Side-chain preferences of a minibinder against a tripartite tricarboxylate transporter substrate binding protein

The target is a tripartite tricarboxylate transporter substrate binding protein from Alcaligenaceae: MAASLAPPFPERPITIVVGFPPGGGDMLMGEIARYMGEELGQELTLDYRLGAAGNIGAASVARSARDGYTIFLAGRPNIFHRLMYDEVDYDFSFDLAPVGMVARMPFVMVTGKHSPLTSLNDVMAPAPTHSQGFTCAFSEIGTTSHILGGFLQQTVGIRLVNAPYHGVVEALADVIGGRTDLLISPLPMALPLIRSGNIKPLVVMARERAAALPAVPTTGEFRLPGAETEGWYALMAPARTPRPVIATLNRAVNAALARPGLKERLEQLAYMPAHPADNTPERLRAHLADETEKWTAVLMDRNIHPLH

The starting design is a 76-residue minibinder: GRRERKLTITSKKTGDTYIVLAVLLPTDEPGMWLIVFFVFTENGLLLDADVADEPVPDDDIDRVAREVTQDHIERL

Here is the predicted structure of the unmutated complex.
């Protein structure tokens, strides 16, 4: 084939925009980005653009050049941003295009080591000293921790008092210190503190038990329909980014995920990396549509009060 | 936030570099803090987290945070 008239992609470094503070899934993306860079022959770097649970960063990428050099690490808060944030000017489904899933992770409800709580039953039982309910941290409005706390209140009738934070590290610290009773945490962030005995797991928000926590029951075992939910991170590009550019980025993330030893290492840290063999932009689009449908219905319920 | 410290720690045993976020928890004693630390690889993957054994006065925070996390890293 004769030389292409279009410049090769990529011919310079790529920026991955991250909408949340360091110490979460951005760190997983840093590892993945390094391997993507080896595959692509270009450096990938993280650029933190905080605000509105990552939706300010998402909006900035939606307005970026449609050339693959600025892409976004998306999560659940981005798909229903219009329900949570009035001032963010973008449409997730129209203005961003799927590249590929990175990883999923379980969520676990935890409490401090000195807390008398030892199970979800203790949280559901009325307590004289907690007539308004236990305090339950969330890392930002619209995050999985926030939504699941609200869902438990509506569906199970658990009395909880929402406690807002600026990221999961800050929330974990206050749970350890006893200022907040509960957090529904990403398991990868909670697991080291569980293993050290500094926090206690009460229930995993899942159908099946986590391999890392075989003694901890799941919301499935408590028969809480719809409470099982995994967190997830996915790469998105501006809408109308050329299909060959999307395909190149998709191949790079899947090549990174296929690296020997990476899957095992991430699984030991309680991440569930995407399977490279079926991690297509189309499968991600279907996942995003399912997430939108499920959580739009839940969030439109008038009984959910995200700030209380 | 203002109740945090970010440290870069190099293992004496291996020469590997780690990033540590140290979060300061207030205690019942004013001016005394409990240190929670999160240890990441140089590339940012969370490896471990723990809480320091003893509360620390204001003036000692930076020194003790570095010592405790250095000791923890050498045991990894």
């Amino acid at each position: 084939m004769a030389a292409s008239l279009a410049p090769p992609f990529p011919e310079r470094p790529i920026t991955i925009v991250v909408g949340f503070p360091p110490g979460g899934g951005d760190m997983l993306m840093g590892e993945i980005a390094r391997y993507m860079g080896e595959e692509l022959g270009q450096e990938l770097t993280l650029d933190y653009r905080l605000g509105a649970a990552g939706n300010i960063g998402a909006a900035s990428v939606a307005r970026s050049a449609r050339d693959g050099y600025t892409i976004f690490l998306a999560g659940r808060p981005n798909i229903f941003h219009r329900l949570m944030y009035d001032e963010v000017d973008y449409d997730f489904s129209f203005d961003l295009a799927p590249v590929g899933m990175v990883a999923r992770m379980p969520f676990v409800m935890v409490t401090g080591k000195h807390s008398p709580l030892t199970s979800l039953n203790d949280v559901m039982a009325p307590a004289p000293t907690h007539s308004q309910g236990f305090t339950c941290a969330f890392s930002e409005i619209g995050t999985t921790s926030h939504i699941l706390g609200g869902f438990l209140q509506q569906t199970v009738g658990i009395r909880l008092v929402n406690a807002p934070y600026h990221g999961v590290v800050e929330a974990l610290a206050d749970v350890i210190g006893g200022r907040t009773d509960l957090l529904i945490s990403p398991l990868p962030m909670a697991l080291p503190l569980i293993r050290s005995g500094n926090i206690k797991p009460l229930v995993v928000m899942a159908r099946e038990r986590a391999a890392a926590l075989p003694a901890v029951p799941t919301t499935g075992e408590f028969r809480l329909p719809g409470a099982e939910t995994e967190g997830w991170y996915a790469l998105m590009a501006p809408a109308r980014t050329p299909r060959p550019v999307i395909a190149t980025l998709n191949r790079a993330v899947n090549a990174a995920l296929a690296r020997p030893g990476l899957k095992e290492r991430l699984e030991q840290l309680a991440y569930m990396p995407a399977h490279p063999a079926d991690n297509t932009p189309e499968r991600l689009r279907a996942h995003l549509a399912d997430e939108t449908e499920k959580w739009t219905a839940v969030l439109m319920d008038r009984n959910i009060h995200p700030l209380h | 936030g203002r109740r945090e410290r970010k440290l870069t720690i190099t293992s004496k045993k291996t020469g590997d570099t780690y990033i540590v976020l140290a979060v300061l928890l207030p205690t019942d004693e004013p001016g005394m803090w409990l240190i929670v630390f999160f240890v990441f690889t140089e590339n940012g993957l969370l490896l471990d987290a723990d809480v320091a054994d003893e509360p620390v006065p204001d003036d000692d925070i930076d020194r003790v945070a570095r010592e405790v996390t250095q000791d923890h890293i050498e045991r990894l």

All structures and changes in binding described here are computed, not measured. The binder lays its β-sheet across a largely hydrophobic, helical surface formed by target Val169, Leu172, Ala173, Ile176 and Leu193, while a binder loop reaches target Met189, Leu266 and Leu269. Each variant is made from, and compared with, the best design so far, called the template.

The Asp48Val/Val51His variant is predicted to bind worse than the starting design and is set aside. On binder strand 4, position 48 only grazes target Pro192 with either side chain. Val51 rests against target Ile176 and Asn198, whereas histidine offers just a hydrogen bond to Asn198, and binder Phe38 also loses target Leu193. The polar contact probably fails to repay the lost packing.

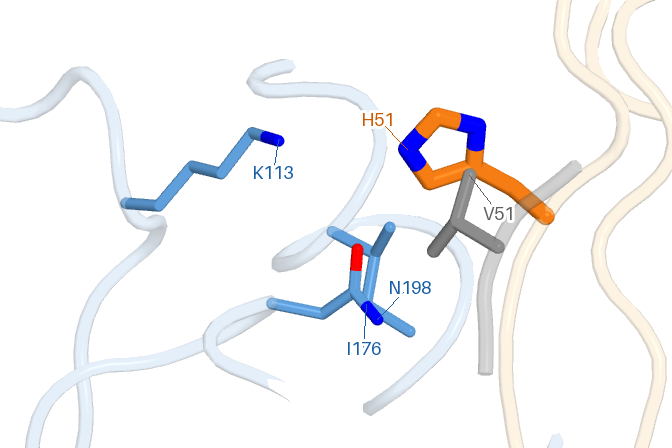
Val51His beside target Lys113, Ile176 and Asn198, with the old side chain gray, the new one orange and target residues blue. Only one of the repeated predictions is pictured each time, with dashes for its possible hydrogen bonds; the text goes by what most predictions agree on, which may be fewer bonds.

Phe38Ala with Leu45Ser seems to diminish predicted affinity greatly. In the template, Phe38 on strand 3 lies against target Val169, Leu172 and Leu193, and loop residue Leu45 meets target Leu266 and Leu269. The variant cannot be placed reliably, plausibly because both hydrophobic patches lose their partners.

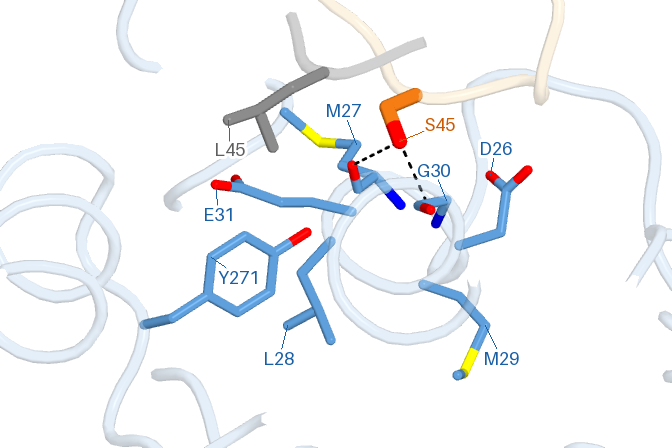
Leu45Ser near target Met27, Leu28, Glu31 and Tyr271.

The binding prediction for Ala22Val with Val39Ile is a large gain, and this variant becomes the template. Neither position, on strands 2 and 3, touches the target consistently before or after. Elsewhere, binder Leu45 gains contact with target Glu31, and binder Glu4 approaches the like-charged target Glu170. These contacts hardly explain the gain, though the larger, β-branched side chains may stabilize the binder's own fold.

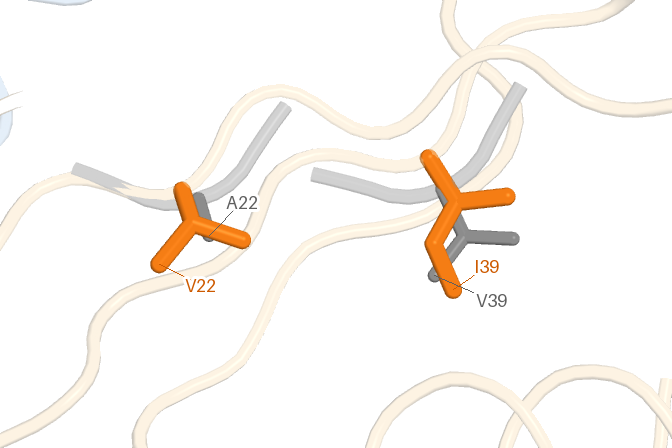
Ala22Val and Val39Ile, with no target residue near enough to draw.

Set against the template, the Phe40Ile/Leu45Met variant shows inferior modelled binding. Position 40 on strand 3 exchanges target Gly23 for Met27. Binder Met45 adds packing and a backbone hydrogen bond with target Met27, but loses the leucine's contact with target Tyr271. A flat ring may suit the exposed glycine backbone better, although either substitution could be responsible.

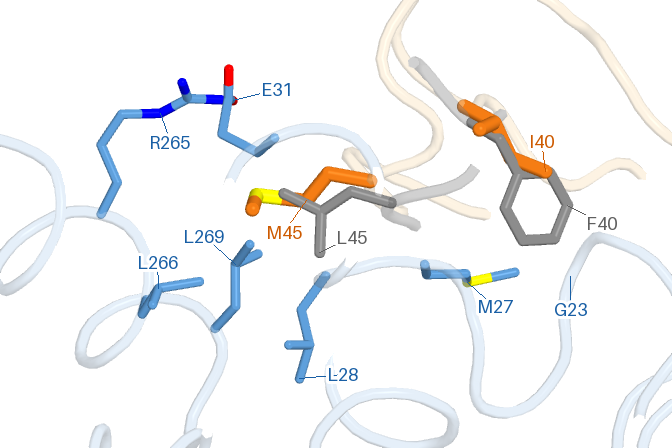
Phe40Ile and Leu45Met among target Gly23, Met27, Leu28, Leu266 and Leu269.

As a result of Phe38Leu and Leu47Ser, predicted affinity decreases sharply. Leu47 on strand 4 of the template only brushes target Arg265 and Leu269, while Phe38 is well seated. No dependable complex emerges for the variant. Leucine may be too small to replace the ring, or serine may weaken the strand.

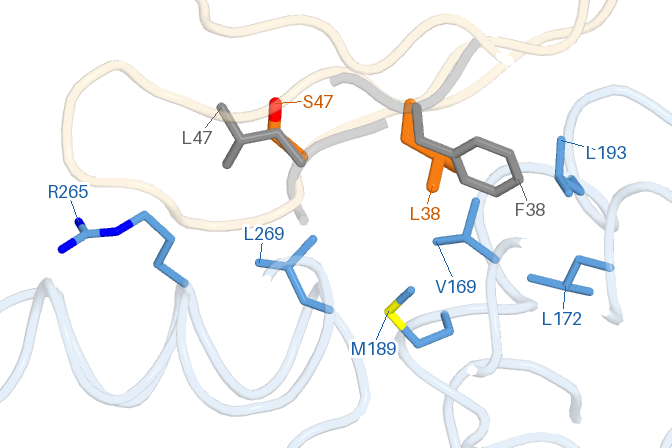
Phe38Leu and Leu47Ser with target Val169, Leu172, Leu193, Arg265 and Leu269.

Compared with the template, the Phe38Asn/Ala49Arg variant is predicted to bind far worse, and its placement is uncertain. Both original residues, on neighboring strands, contact target Leu193. An amide and a long charged side chain are presumably costly to bury on this nonpolar surface.

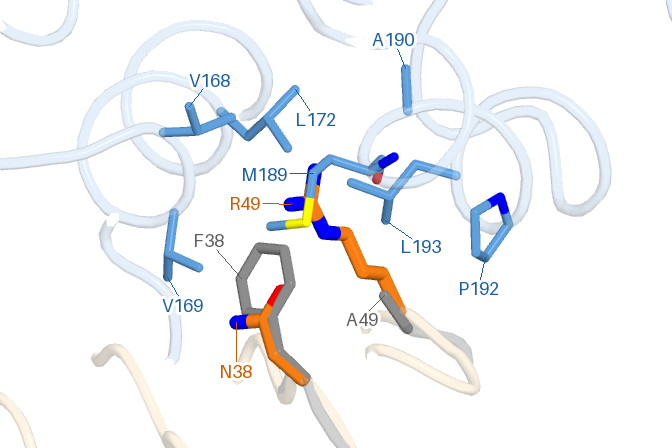
Phe38Asn and Ala49Arg, laid onto the template's pose, near target Val169, Leu172, Pro192 and Leu193.

Leu21His with Pro26Glu seems to enhance computed affinity, and both strand 2 substitutions enter the template. Position 21 shifts its marginal contact from target Val169 to Pro22 and Gly23. Where proline only skims target Arg179, Glu26 hydrogen-bonds to it through the backbone. Binder Gly1 does likewise, and binder Arg2 gains a salt bridge to target Asp174, despite approaching the positive Arg179. This polar network may help, but neither substitution is tested alone.

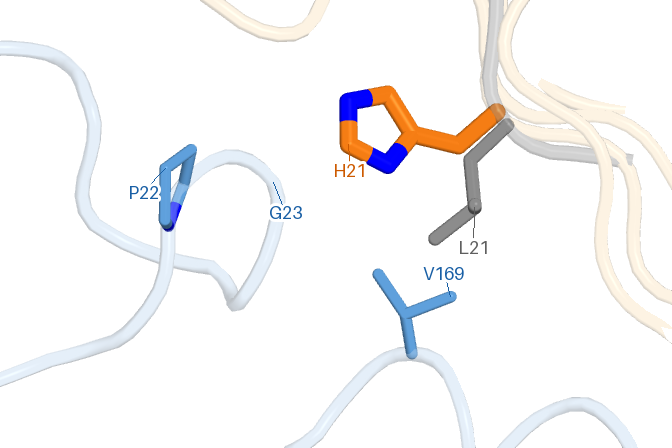
Leu21His near target Pro22, Gly23 and Val169.

The binding prediction for His21Leu with Phe40Tyr is a loss. Position 21 stays at the fringe of target Pro22 and Gly23. Tyr40 keeps the ring's contacts with target Gly23 and Met27 and adds a hydrogen bond to the Gly23 backbone, while binder Asn43 gains target Glu31. The contacts do not account for the decline.

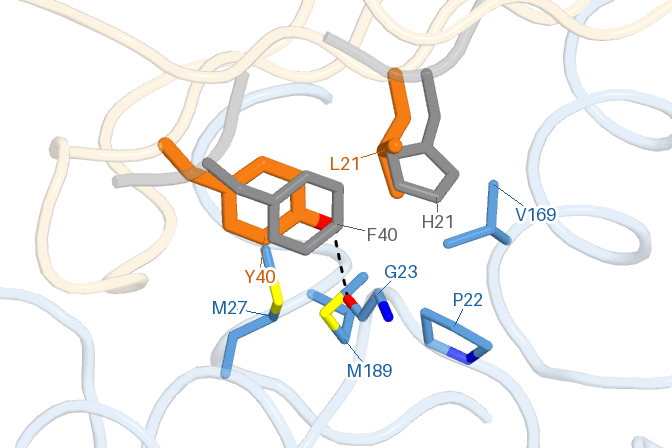
His21Leu and Phe40Tyr with target Pro22, Gly23 and Met27.

The Glu26Pro/Asn43Tyr variant is about level with the template in modelled binding and is not adopted. In the binder loop, Tyr43 adds target Glu31 to the asparagine's contacts with target Gly30 and Arg34. Meanwhile, the hydrogen bonds and Leu25 packing that tie the binder to target Arg179 disappear, as does a salt bridge from binder Arg2 to target Glu170. These changes may cancel, or each may matter little.

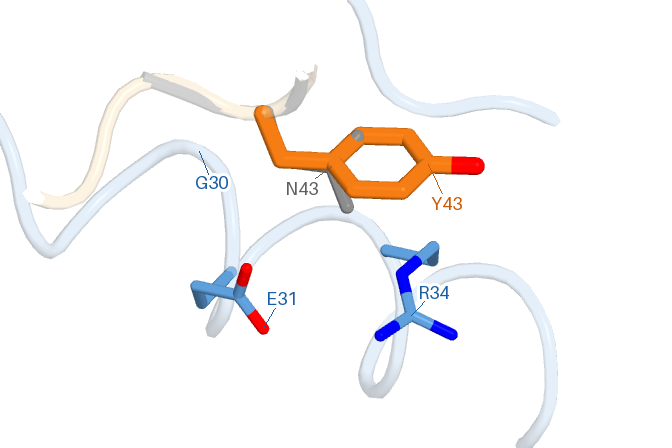
Asn43Tyr beside target Gly30, Glu31 and Arg34.

With His21Lys and Phe40Tyr, predicted affinity holds, and the template is unchanged. Tyr40 again bonds to the backbone of target Gly23. Unlike histidine, Lys21 lies against target Val169 and forms a salt bridge with Glu170, which binder Arg2 gives up. Since the earlier Tyr40 variant differs only in having Leu21, lysine appears preferable to leucine in this setting, probably through charge pairing.

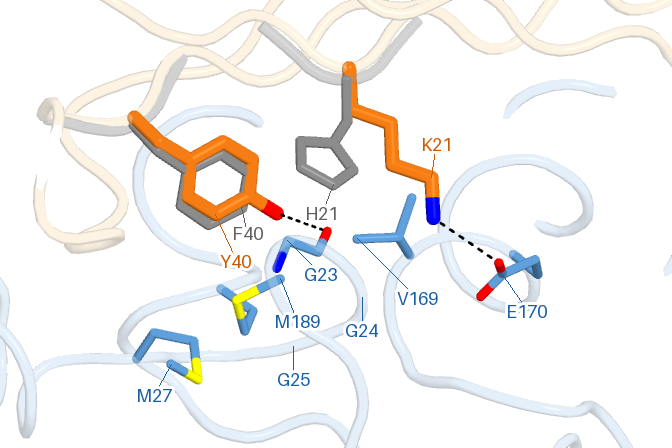
His21Lys and Phe40Tyr with target Gly23, Met27, Val169 and Glu170.

The Phe38Arg/Leu46Tyr variant is judged far worse than the template in predicted binding. The original loop residue Leu46 contacts target Met189, but the variant has no trustworthy bound arrangement from which to read new contacts. A charge directed at target Val169, Leu172 and Leu193 is a likely cause.

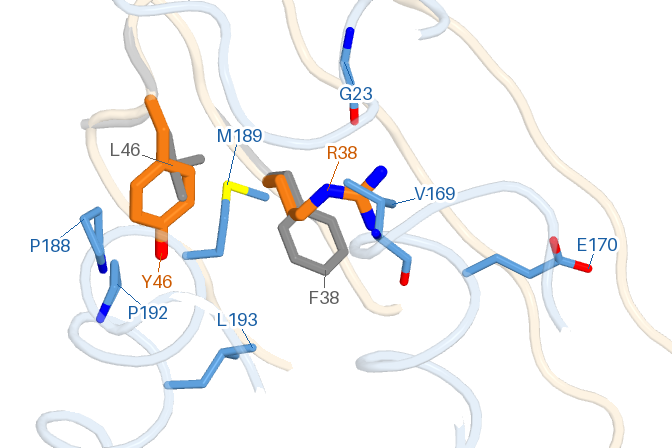
Phe38Arg and Leu46Tyr, laid onto the template's pose, near target Val169, Met189 and Leu193.

Thr10Ile with Leu34Glu seems to leave computed affinity intact, and neither is retained. Position 10 on strand 1 makes no lasting target contact in either form. Position 34 on strand 3 skirts target Ile176, and as glutamate also Gly177, so it is probably peripheral enough to accept a charge.

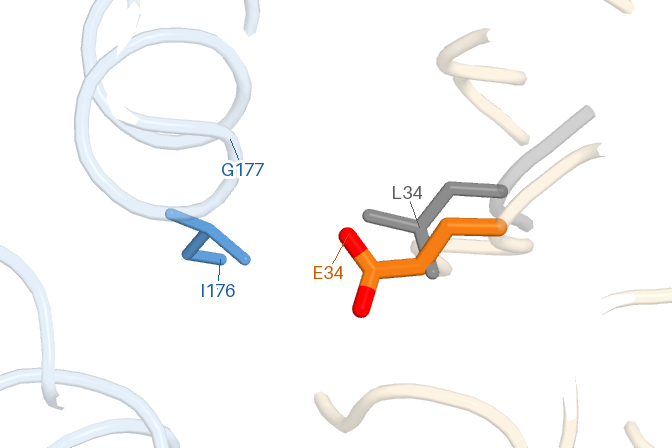
Leu34Glu near target Ile176 and Gly177.

The predicted result of Arg2Glu with Phe38Trp is a loss of binding. Tryptophan preserves the phenylalanine's contacts and adds target Ala173. On strand 1, however, Glu2 forfeits the salt bridges to target Glu170 and Asp174, and binder Gly1 and Leu25 release target Arg179. Charge reversal beside an acidic patch is a reasonable explanation, though a cost from the larger ring is not excluded.

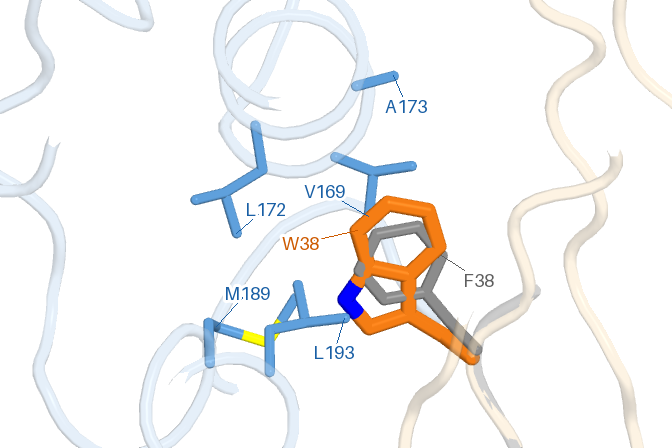
Phe38Trp among target Val169, Leu172, Ala173 and Leu193.

Against the template, the modelled binding of the Arg2Asn/Leu46Tyr variant is inferior. Tyr46 extends beyond the leucine's contact with target Met189 to Met27, Pro188 and Pro192, and hydrogen-bonds to the target backbone. Yet Asn2 makes no salt bridges, binder Gly1 and Leu25 again leave target Arg179, and binder Leu45 loses target Leu269. These losses seem to outweigh the additions. Because Tyr46 is accommodated here, Arg38 probably drove the earlier, larger decline.

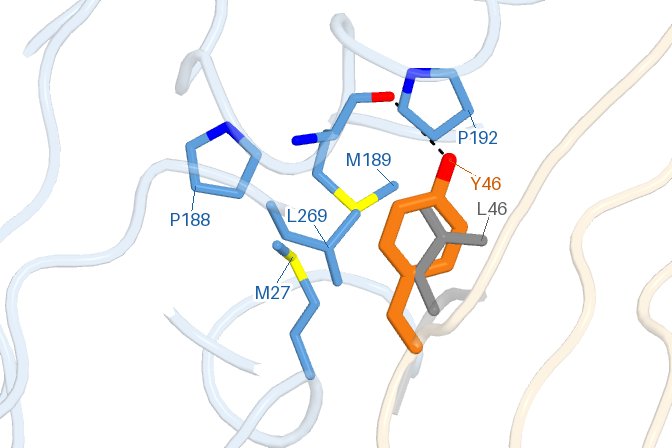
Leu46Tyr with target Met27, Pro188, Met189 and Pro192.

As a result of Phe40Pro and Asp48Thr, expected affinity decreases steeply, and the binder's position becomes uncertain. In the template, Asp48 hardly reaches target Pro192, whereas Phe40 covers target Gly23 and Met27. Proline removes both that aromatic ring and a backbone hydrogen-bond donor, which may disrupt strand 3.

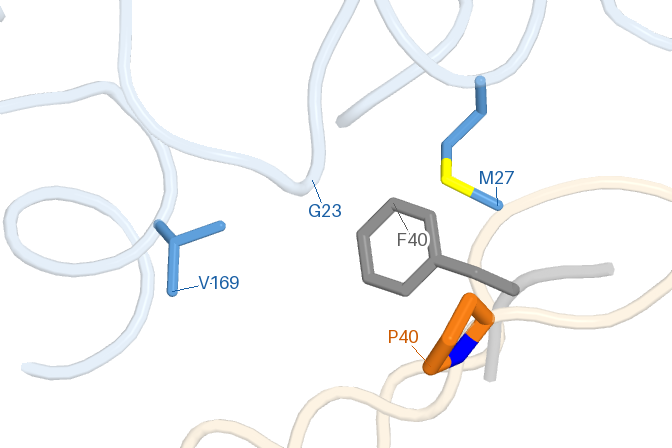
Phe40Pro near target Gly23, Met27 and Val169.

The best design carries Leu21His, Ala22Val, Pro26Glu and Val39Ile, has a confidently modelled interface, and is predicted to bind far better than the start: GRRERKLTITSKKTGDTYIVHVVLLETDEPGMWLIVFFIFTENGLLLDADVADEPVPDDDIDRVAREVTQDHIERL

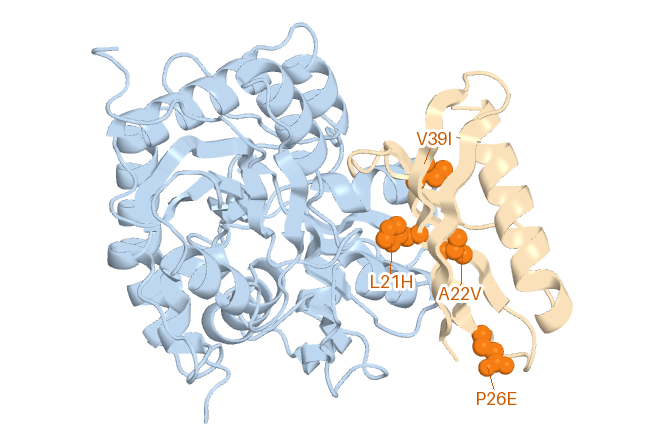
The final complex, with the target pale blue, the binder pale orange and side chains that differ from the start as orange spheres.

The predictions favor a hydrophobic binder face centered on an aromatic residue at position 38, with Phe40 over target Gly23 and Met27, and leucines at 45 and 46 against target Leu266, Leu269 and Met189. Binder Val23, Leu25, Val36, Ala49 and Val51 complete that face, and Val22 with Ile39 is strongly favored away from it. At the polar rim, the preferred designs place Arg2 beside target Glu170 and Asp174 and carry His21 together with Glu26.

Because the substitutions come in pairs, most single-position preferences remain inferences. Within that limit, the predictions argue against small, polar or charged residues at 38, proline at 40, removal of the positive charge at 2, and trading nonpolar packing for polar side chains at 45, 49 or 51. Additional contacts or hydrogen bonds do not by themselves ensure better predicted binding.